Substitutions in a nanobody against a BlaI/MecI/CopY family transcriptional regulator

The target was a BlaI/MecI/CopY family transcriptional regulator from Bacteroidota, possibly one domain of it: MKSSKQENNTSEPTKSELEILQVLWQYGPSTVRFVNDKLNEQKREVNYMSTQKLMLIMLDKGFVTKDASQMTHIYKAAVDENKTKGFLLDRVVDNLFNGSASSLMMQLLGNKKISPEEMEEFKELIKKIDQKS

The starting nanobody, numbered sequentially rather than by an antibody scheme, was: QVQLQESGGGLVQAGGSLRLSCAASGSTSSIKAMDWDRQAPGKQRELVATITRRGSTDYADSVKGRFTISRDNAKNTVYLQMNSLKPEDTAVYYCNAVTELGDGTLYDYWGQGTQVTVSS

Here is the predicted structure of the unmutated complex.
């Protein structure tokens, strides 16, 4: 990780920080107003001031960067989506499933909310992995 | 727990200056950012200026170029230097400390507020 920050539990994105990162990963570089609008539209009710404060804290933590070359400042994610999701998934596997990814997968497959379409997607992914070996 | 003590408000003529101070005490190592917010009569509270633990700052458009937020880490104190004051800057100014709880939740501590009145 190219973080300039101290590595510990406080360097992991919080739930609210992840929500903001998801908007930035999905829509690209954005203003605070755009992020706040998307949070209210897609996640939960949150006022503009709270979003503004949190994005500045995220800048300090190194989760985003700010381009101040224009009057309206533009923020972009400074952490990679795949690496961030991978790290968090590893934490879940380690902490709740004793390091067993197969246990996690069994838990997911036992979930009644998995659609037949999603199950077929899983089967296709497994087939591709086997073909590569 | 974080406690905040504000000072420096008062009455000033338009074009004048004031300097607000906010001293934080208690569990200050948990503070991630400190803010000045303001609320004018009949208006919603608005963020005026913020400064993070590492010194990153941001300002409301209405105060850019006139207000400067700064901090003294050794004293756990933030300052708001307000220059070229206008009647529309009249409000109660609140100090805020943003902390991060162990579960990742952000929690705000607020000061009591200090009145700033700008006469024409």

Nothing was measured in a lab, so every structure and outcome here is a computed prediction.

The first mutant, T52Y's tyrosine paired with a leucine in T52→Y + V98→L, was predicted to be harmful, and the starting design remained the running best. In CDR2, T52 had rested against the target's L56 and D60 and hydrogen-bonded to D60, while V98 in CDR3 had only grazed the target's K53 and I57. The mutant had no reliable binding pose. Both new side chains were larger, so crowding was plausible, but neither could be blamed alone.

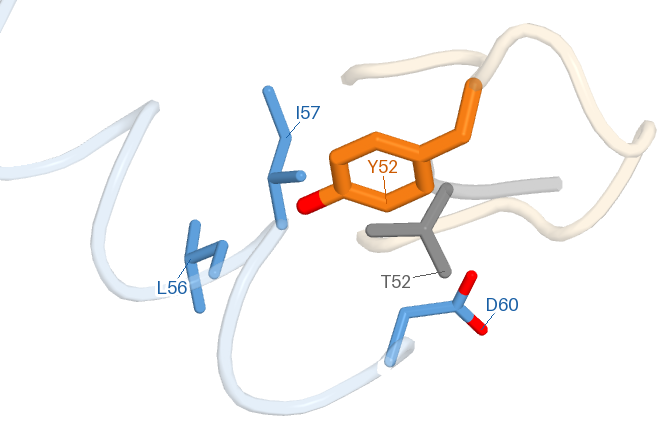
T52→Y is shown near the target's L56, I57 and D60, with the old side chain in gray, the new one in orange and target residues in blue. Throughout, dashed lines are the polar contacts of just the one model drawn; the text counts only contacts that most of the models share.

L106→F, in CDR3, was predicted to be harmful and was dropped. Leucine had made a nonpolar contact with L54 on a target helix. With phenylalanine the nanobody could not be placed with confidence, hinting that shape mattered here as well as hydrophobicity.

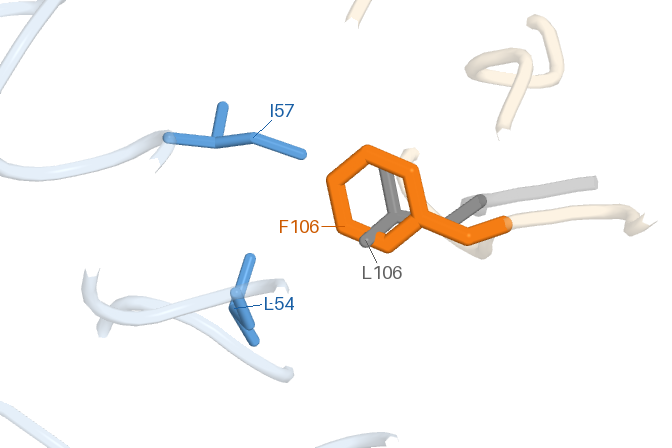
L106→F is shown with the target's L54 and I57.

S56→N, in CDR2, was predicted to be helpful and became the running best. Serine had scarcely reached the target's L56, L59 and D60. Asparagine lay against L59 and hydrogen-bonded to D60, and the backbone of the binder's neighboring T57 gained a hydrogen bond to the target's K66. The longer amide probably closed a gap while giving the carboxylate a donor.

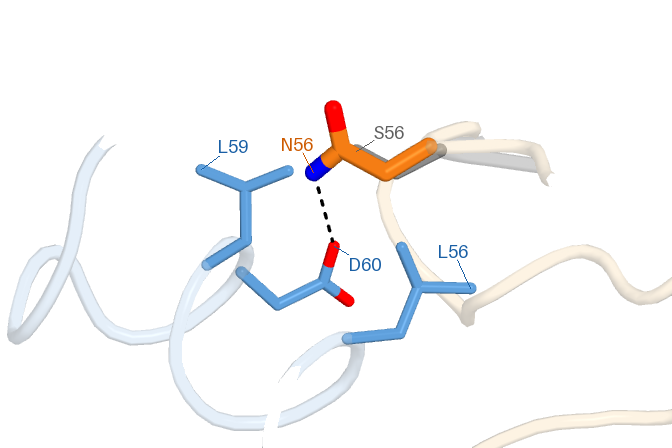
S56→N is shown with the target's L56, L59 and D60.

The CDR3 charge reversal E100→K was predicted to be very harmful and was not kept. Glutamate had formed a salt bridge with the target's K61, despite lying near the like-charged E17. The mutant had no dependable pose, perhaps because lysine replaced the attraction to K61 with repulsion.

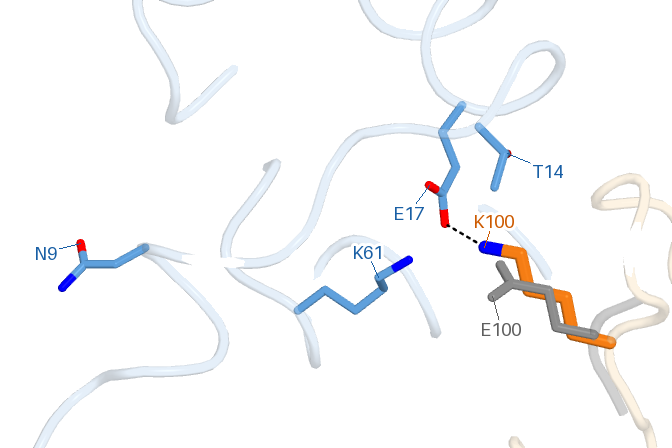
E100→K is shown with the target's T14, E17 and K61.

E100→Q + D103→R was predicted to be very harmful, leaving the running best unchanged. It removed the charge that paired with the target's K61 and reversed another in CDR3, where D103 had brushed the target's T14 and K15. No trustworthy pose emerged, so the two effects could not be separated.

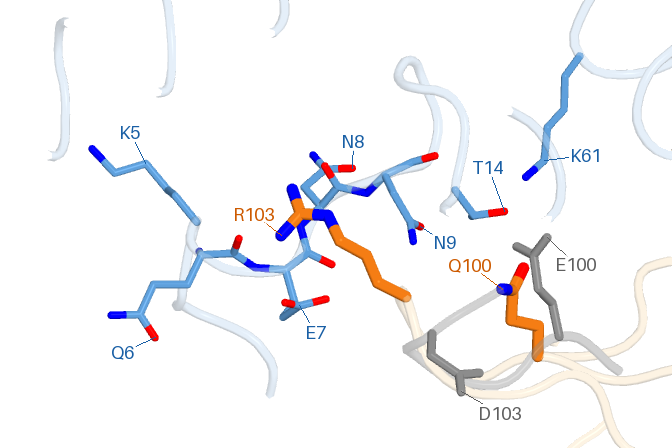
E100→Q + D103→R is laid onto the earlier design's pose, with target residues including N9, T14 and K61.

For T52→V the predicted effect was very harmful, and threonine stayed. Valine has nearly the same shape but carries a methyl in place of the hydroxyl. The complex became uncertain, which suggested that the hydrogen bond to the target's D60 mattered and that filling the space beside its L56 was not enough.

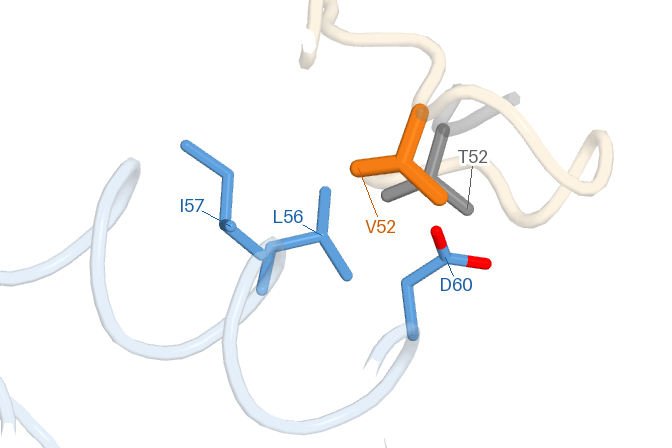
T52→V is shown with the target's L56, I57 and D60.

S30→I + R54→K was predicted to be helpful, and both substitutions entered the running best. Position 30 in CDR1 had no lasting target contact before or after. In CDR2, lysine preserved arginine's packing and backbone hydrogen bond with the target's D60, and added a hydrogen bond to that residue's backbone. The extra bond may have helped, although a contribution from isoleucine could not be excluded.

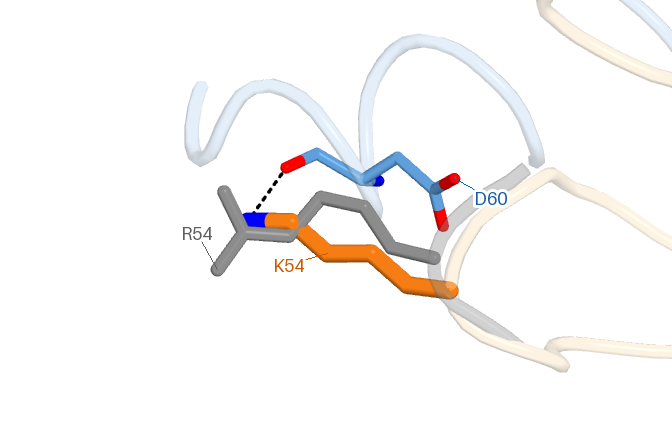
R54→K is shown with the target's D60.

K54→R + Y59→S + G104→H was predicted to be harmful and was set aside. Restoring arginine removed the extra bond to the backbone of the target's D60. Position 59 in CDR2 had no stable contact either way, while histidine in CDR3 leaned on the target's T14, which glycine had hardly touched. The result was consistent with a preference for lysine at 54, without isolating it.

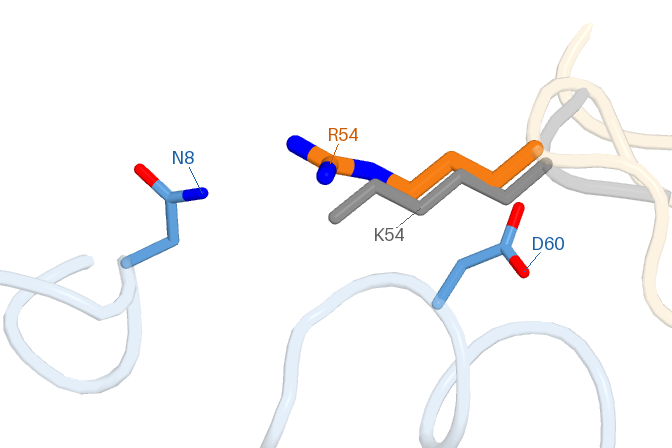
K54→R is shown with the target's N8 and D60.

A33→P + D35→S + N56→L was predicted to be very harmful and was discarded. In CDR1, A33 had sat against the target's I57 and D35 had formed a salt bridge with its K53. N56 had supplied a hydrogen bond to the target's D60, which a leucine side chain cannot make. Proline also restricts the backbone, so there were several possible reasons why no convincing pose remained.

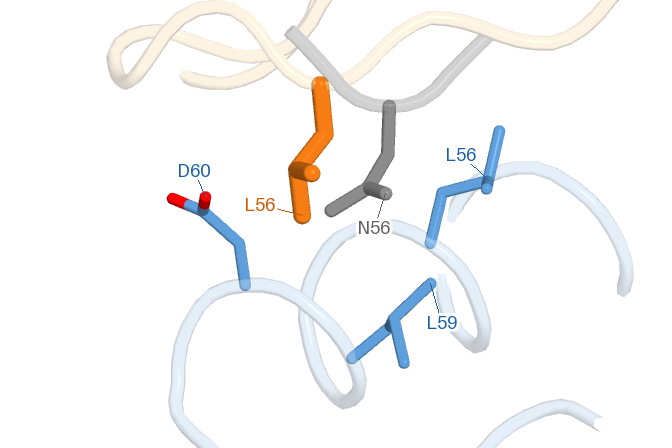
N56→L is shown with the target's L56, L59 and D60.

The prediction for D35→W + G104→K + L106→Y was harmful, and none was kept. Tryptophan traded the salt bridge with the target's K53 for simple packing, and lysine at 104 only skimmed the target's T14. Tyrosine retained the contact with the target's L54, reached T14 and E17, and hydrogen-bonded to E17 and K61. These additions may have been outweighed by leaving K53's charge beside a bulky ring.

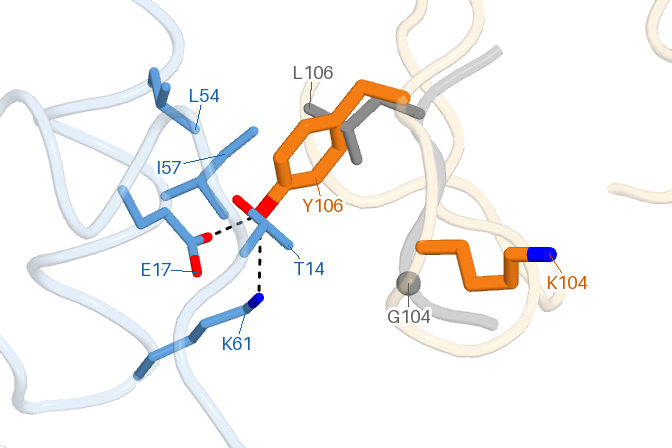
L106→Y and G104→K are shown with the target's T14, E17, L54, I57 and K61.

D35→S + D58→E + D103→R was predicted to be very helpful and became the running best. In CDR2, D58 had hydrogen-bonded to the target's Q52 and touched its L56. Glutamate, one carbon longer, lay against the target's Q52, L56 and H73, formed a salt bridge with K66, and hydrogen-bonded to H73 and Y75. It thus tied a target helix to the nearby strands and loop.

Serine at 35 hydrogen-bonded to the target's K53, whose salt bridge passed to the binder's framework residue D37. The binder's T50 gained a hydrogen bond to the target's Q52, and V98 settled against the target's I57. R103 only brushed the target's T14. Two earlier rejected mutants had contained D35→S or D103→R, a reminder that a group's outcome does not judge each member.

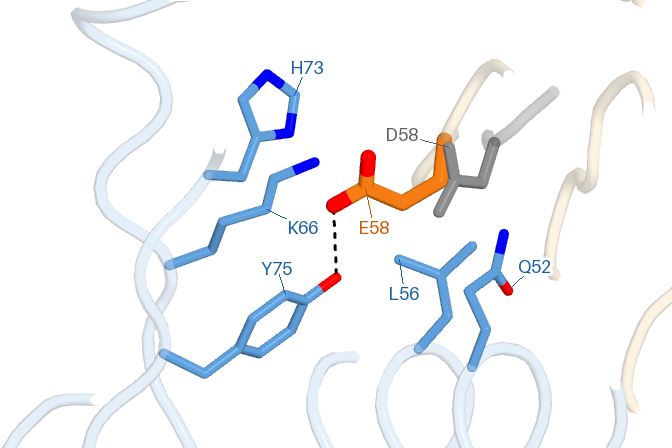
D58→E is shown with the target's Q52, L56, K66, H73 and Y75.

E58→A + R103→K was predicted to be harmful, so the running best stood. Alanine still touched the target's Q52 and L56 but lost the bonds to K66, H73 and Y75. The binder's S35 and T50 also lost their hydrogen bonds to the target. Since position 103 gave up only a marginal contact, the missing carboxylate was the likelier cause.

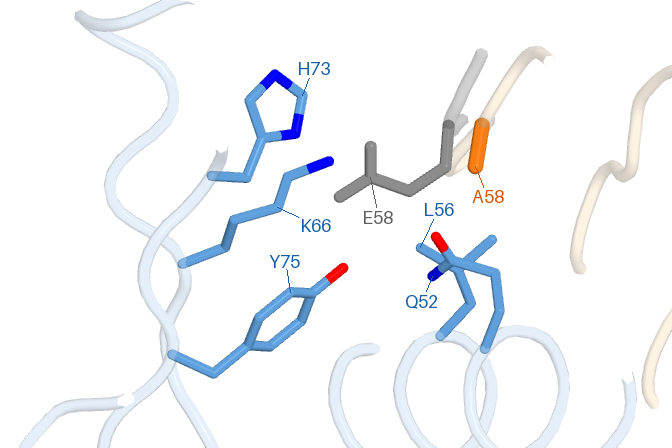
E58→A is shown with the target's Q52, L56, K66, H73 and Y75.

E100→Q + G102→A was predicted to be harmless, with no gain, and was not adopted. Glutamine exchanged the salt bridge for hydrogen bonds to the target's E17 and K61, as an amide can both donate and accept. Position 102 in CDR3 made no steady contact with either side chain.

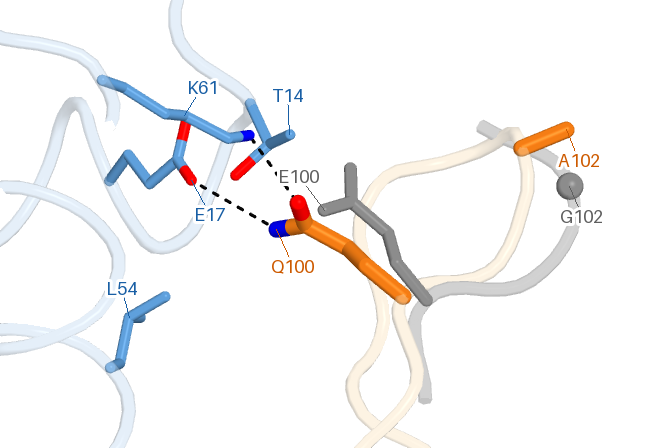
E100→Q + G102→A is shown with the target's T14, E17, L54 and K61.

Alone, E100→Q was also predicted to be harmless, and glutamate was retained. Glutamine hydrogen-bonded to the target's K61. Relief from the repulsion with the target's E17 may have balanced the lost salt bridge, so in this background the negative charge was dispensable.

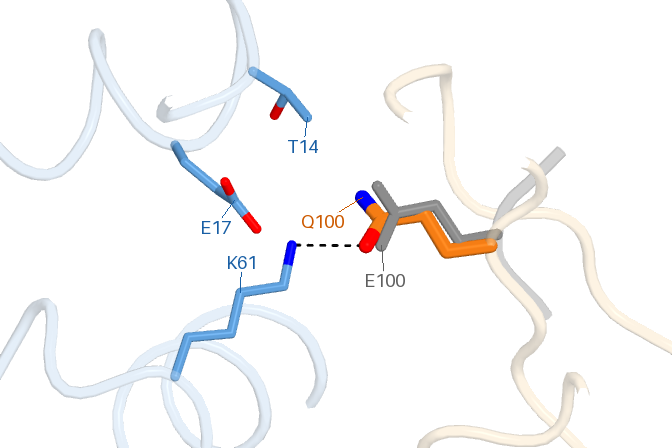
E100→Q is shown with the target's T14, E17 and K61.

G102→A by itself was predicted to be harmless and left the running best as it was. Neither residue engaged the target, and the loop apparently had room for a methyl group.

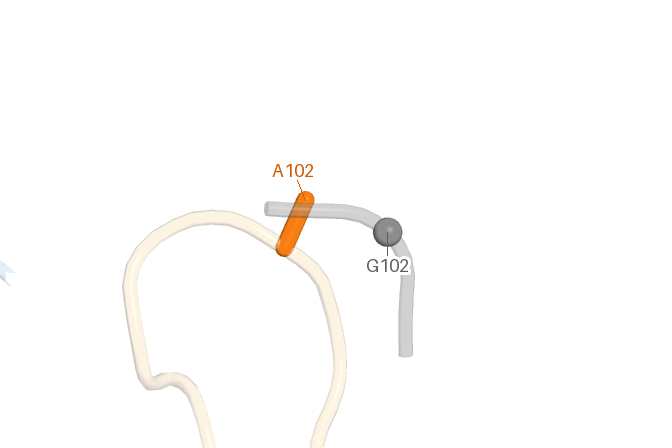
G102→A is shown, with no target residue close enough to be drawn.

S35→D + N56→W + T57→W was predicted to be very harmful and was rejected. Aspartate regained its salt bridge with the target's K53, and the binder's D108 formed another, but D37 lost its own. W56 lay against the target's L59, D60 and K66 without asparagine's hydrogen bond, while W57 kept the backbone bond to K66 and touched the target's H73. The binder's T50 and V98 lost their respective bond to Q52 and packing with I57. The two large rings may have disturbed the fit of CDR2.

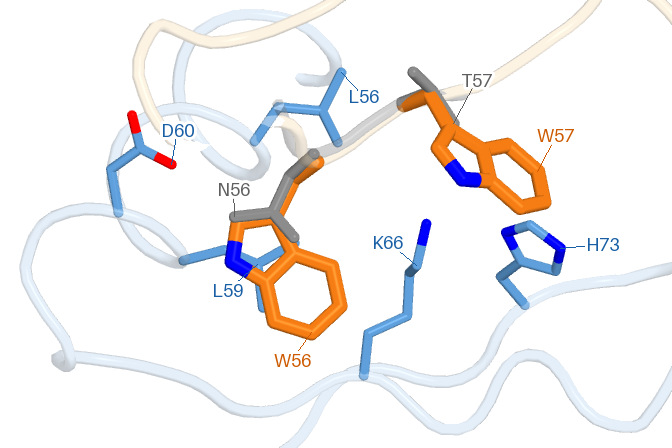
N56→W and T57→W are shown with the target's L56, L59, D60, K66 and H73.

N56→R + E58→Q + G104→W was predicted to be very harmful and was not carried forward. Arginine formed a salt bridge with the target's D60, and W104 gained packing and a backbone hydrogen bond with the target's K15. Glutamine at 58, however, kept only the contact with the target's L56. The binder's T50, R53 and T57 all lost hydrogen bonds to the target, while R45, L47 and E100 picked up packing contacts. The nanobody seemed to have shifted at the expense of its CDR2 network.

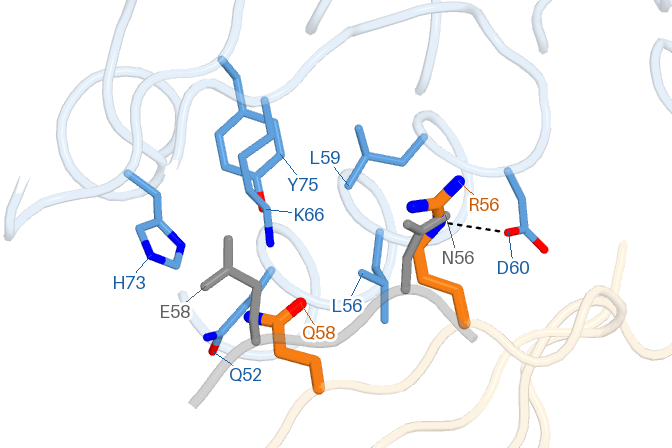
E58→Q and N56→R are shown with the target's Q52, L56, D60, K66, H73 and Y75.

S35→N + L106→V was predicted to be very harmful, and the running best held. Asparagine touched the target's K53 without serine's hydrogen bond, and the shorter valine no longer reached the target's L54. The binder's L47 moved against K53, and T50 lost its bond to the target's Q52. Either substitution could have loosened the fit.

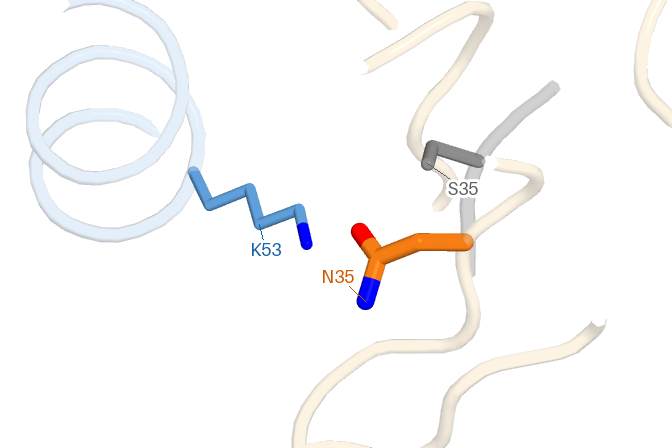
S35→N is shown with the target's K53.

The best design overall carried S30→I + D35→S + R54→K + S56→N + D58→E + D103→R. It had a confidently modelled interface and was predicted to be a large improvement on the start. Its sequence was: QVQLQESGGGLVQAGGSLRLSCAASGSTSIIKAMSWDRQAPGKQRELVATITRKGNTEYADSVKGRFTISRDNAKNTVYLQMNSLKPEDTAVYYCNAVTELGRGTLYDYWGQGTQVTVSS

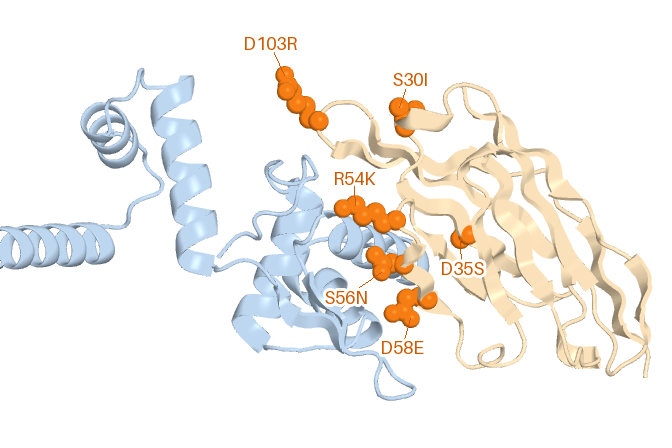
The final complex is shown with the target in pale blue, the binder in pale orange and the side chains that differ from the start as orange spheres.

The predictions favored a binder that held the target helix from Q52 to K61 through well-fitted polar groups. Around the target's D60, they favored threonine at 52 and asparagine at 56 as hydrogen-bond donors, and probably lysine at 54. Glutamate at 58 had the reach and charge for the target's K66, H73 and Y75. The target's K53 was best served by a small serine at 35 alongside D37 and N96, although that serine was never tested alone. Nonpolar contacts completed the interface, with the binder's A33 and V98 against the target's I57 and leucine at 106 against its L54.

Position 100 accepted glutamate or, in the improved design, glutamine opposite the target's K61, and position 102 accepted glycine or alanine. The predictions disfavored lysine at 100, loss of the hydroxyl at 52, and phenylalanine at 106. Mutants with bulky residues at 35 or 56, or without the carboxylate at 58, also fared worse, though always alongside other substitutions, and the new contacts they made did not rescue them.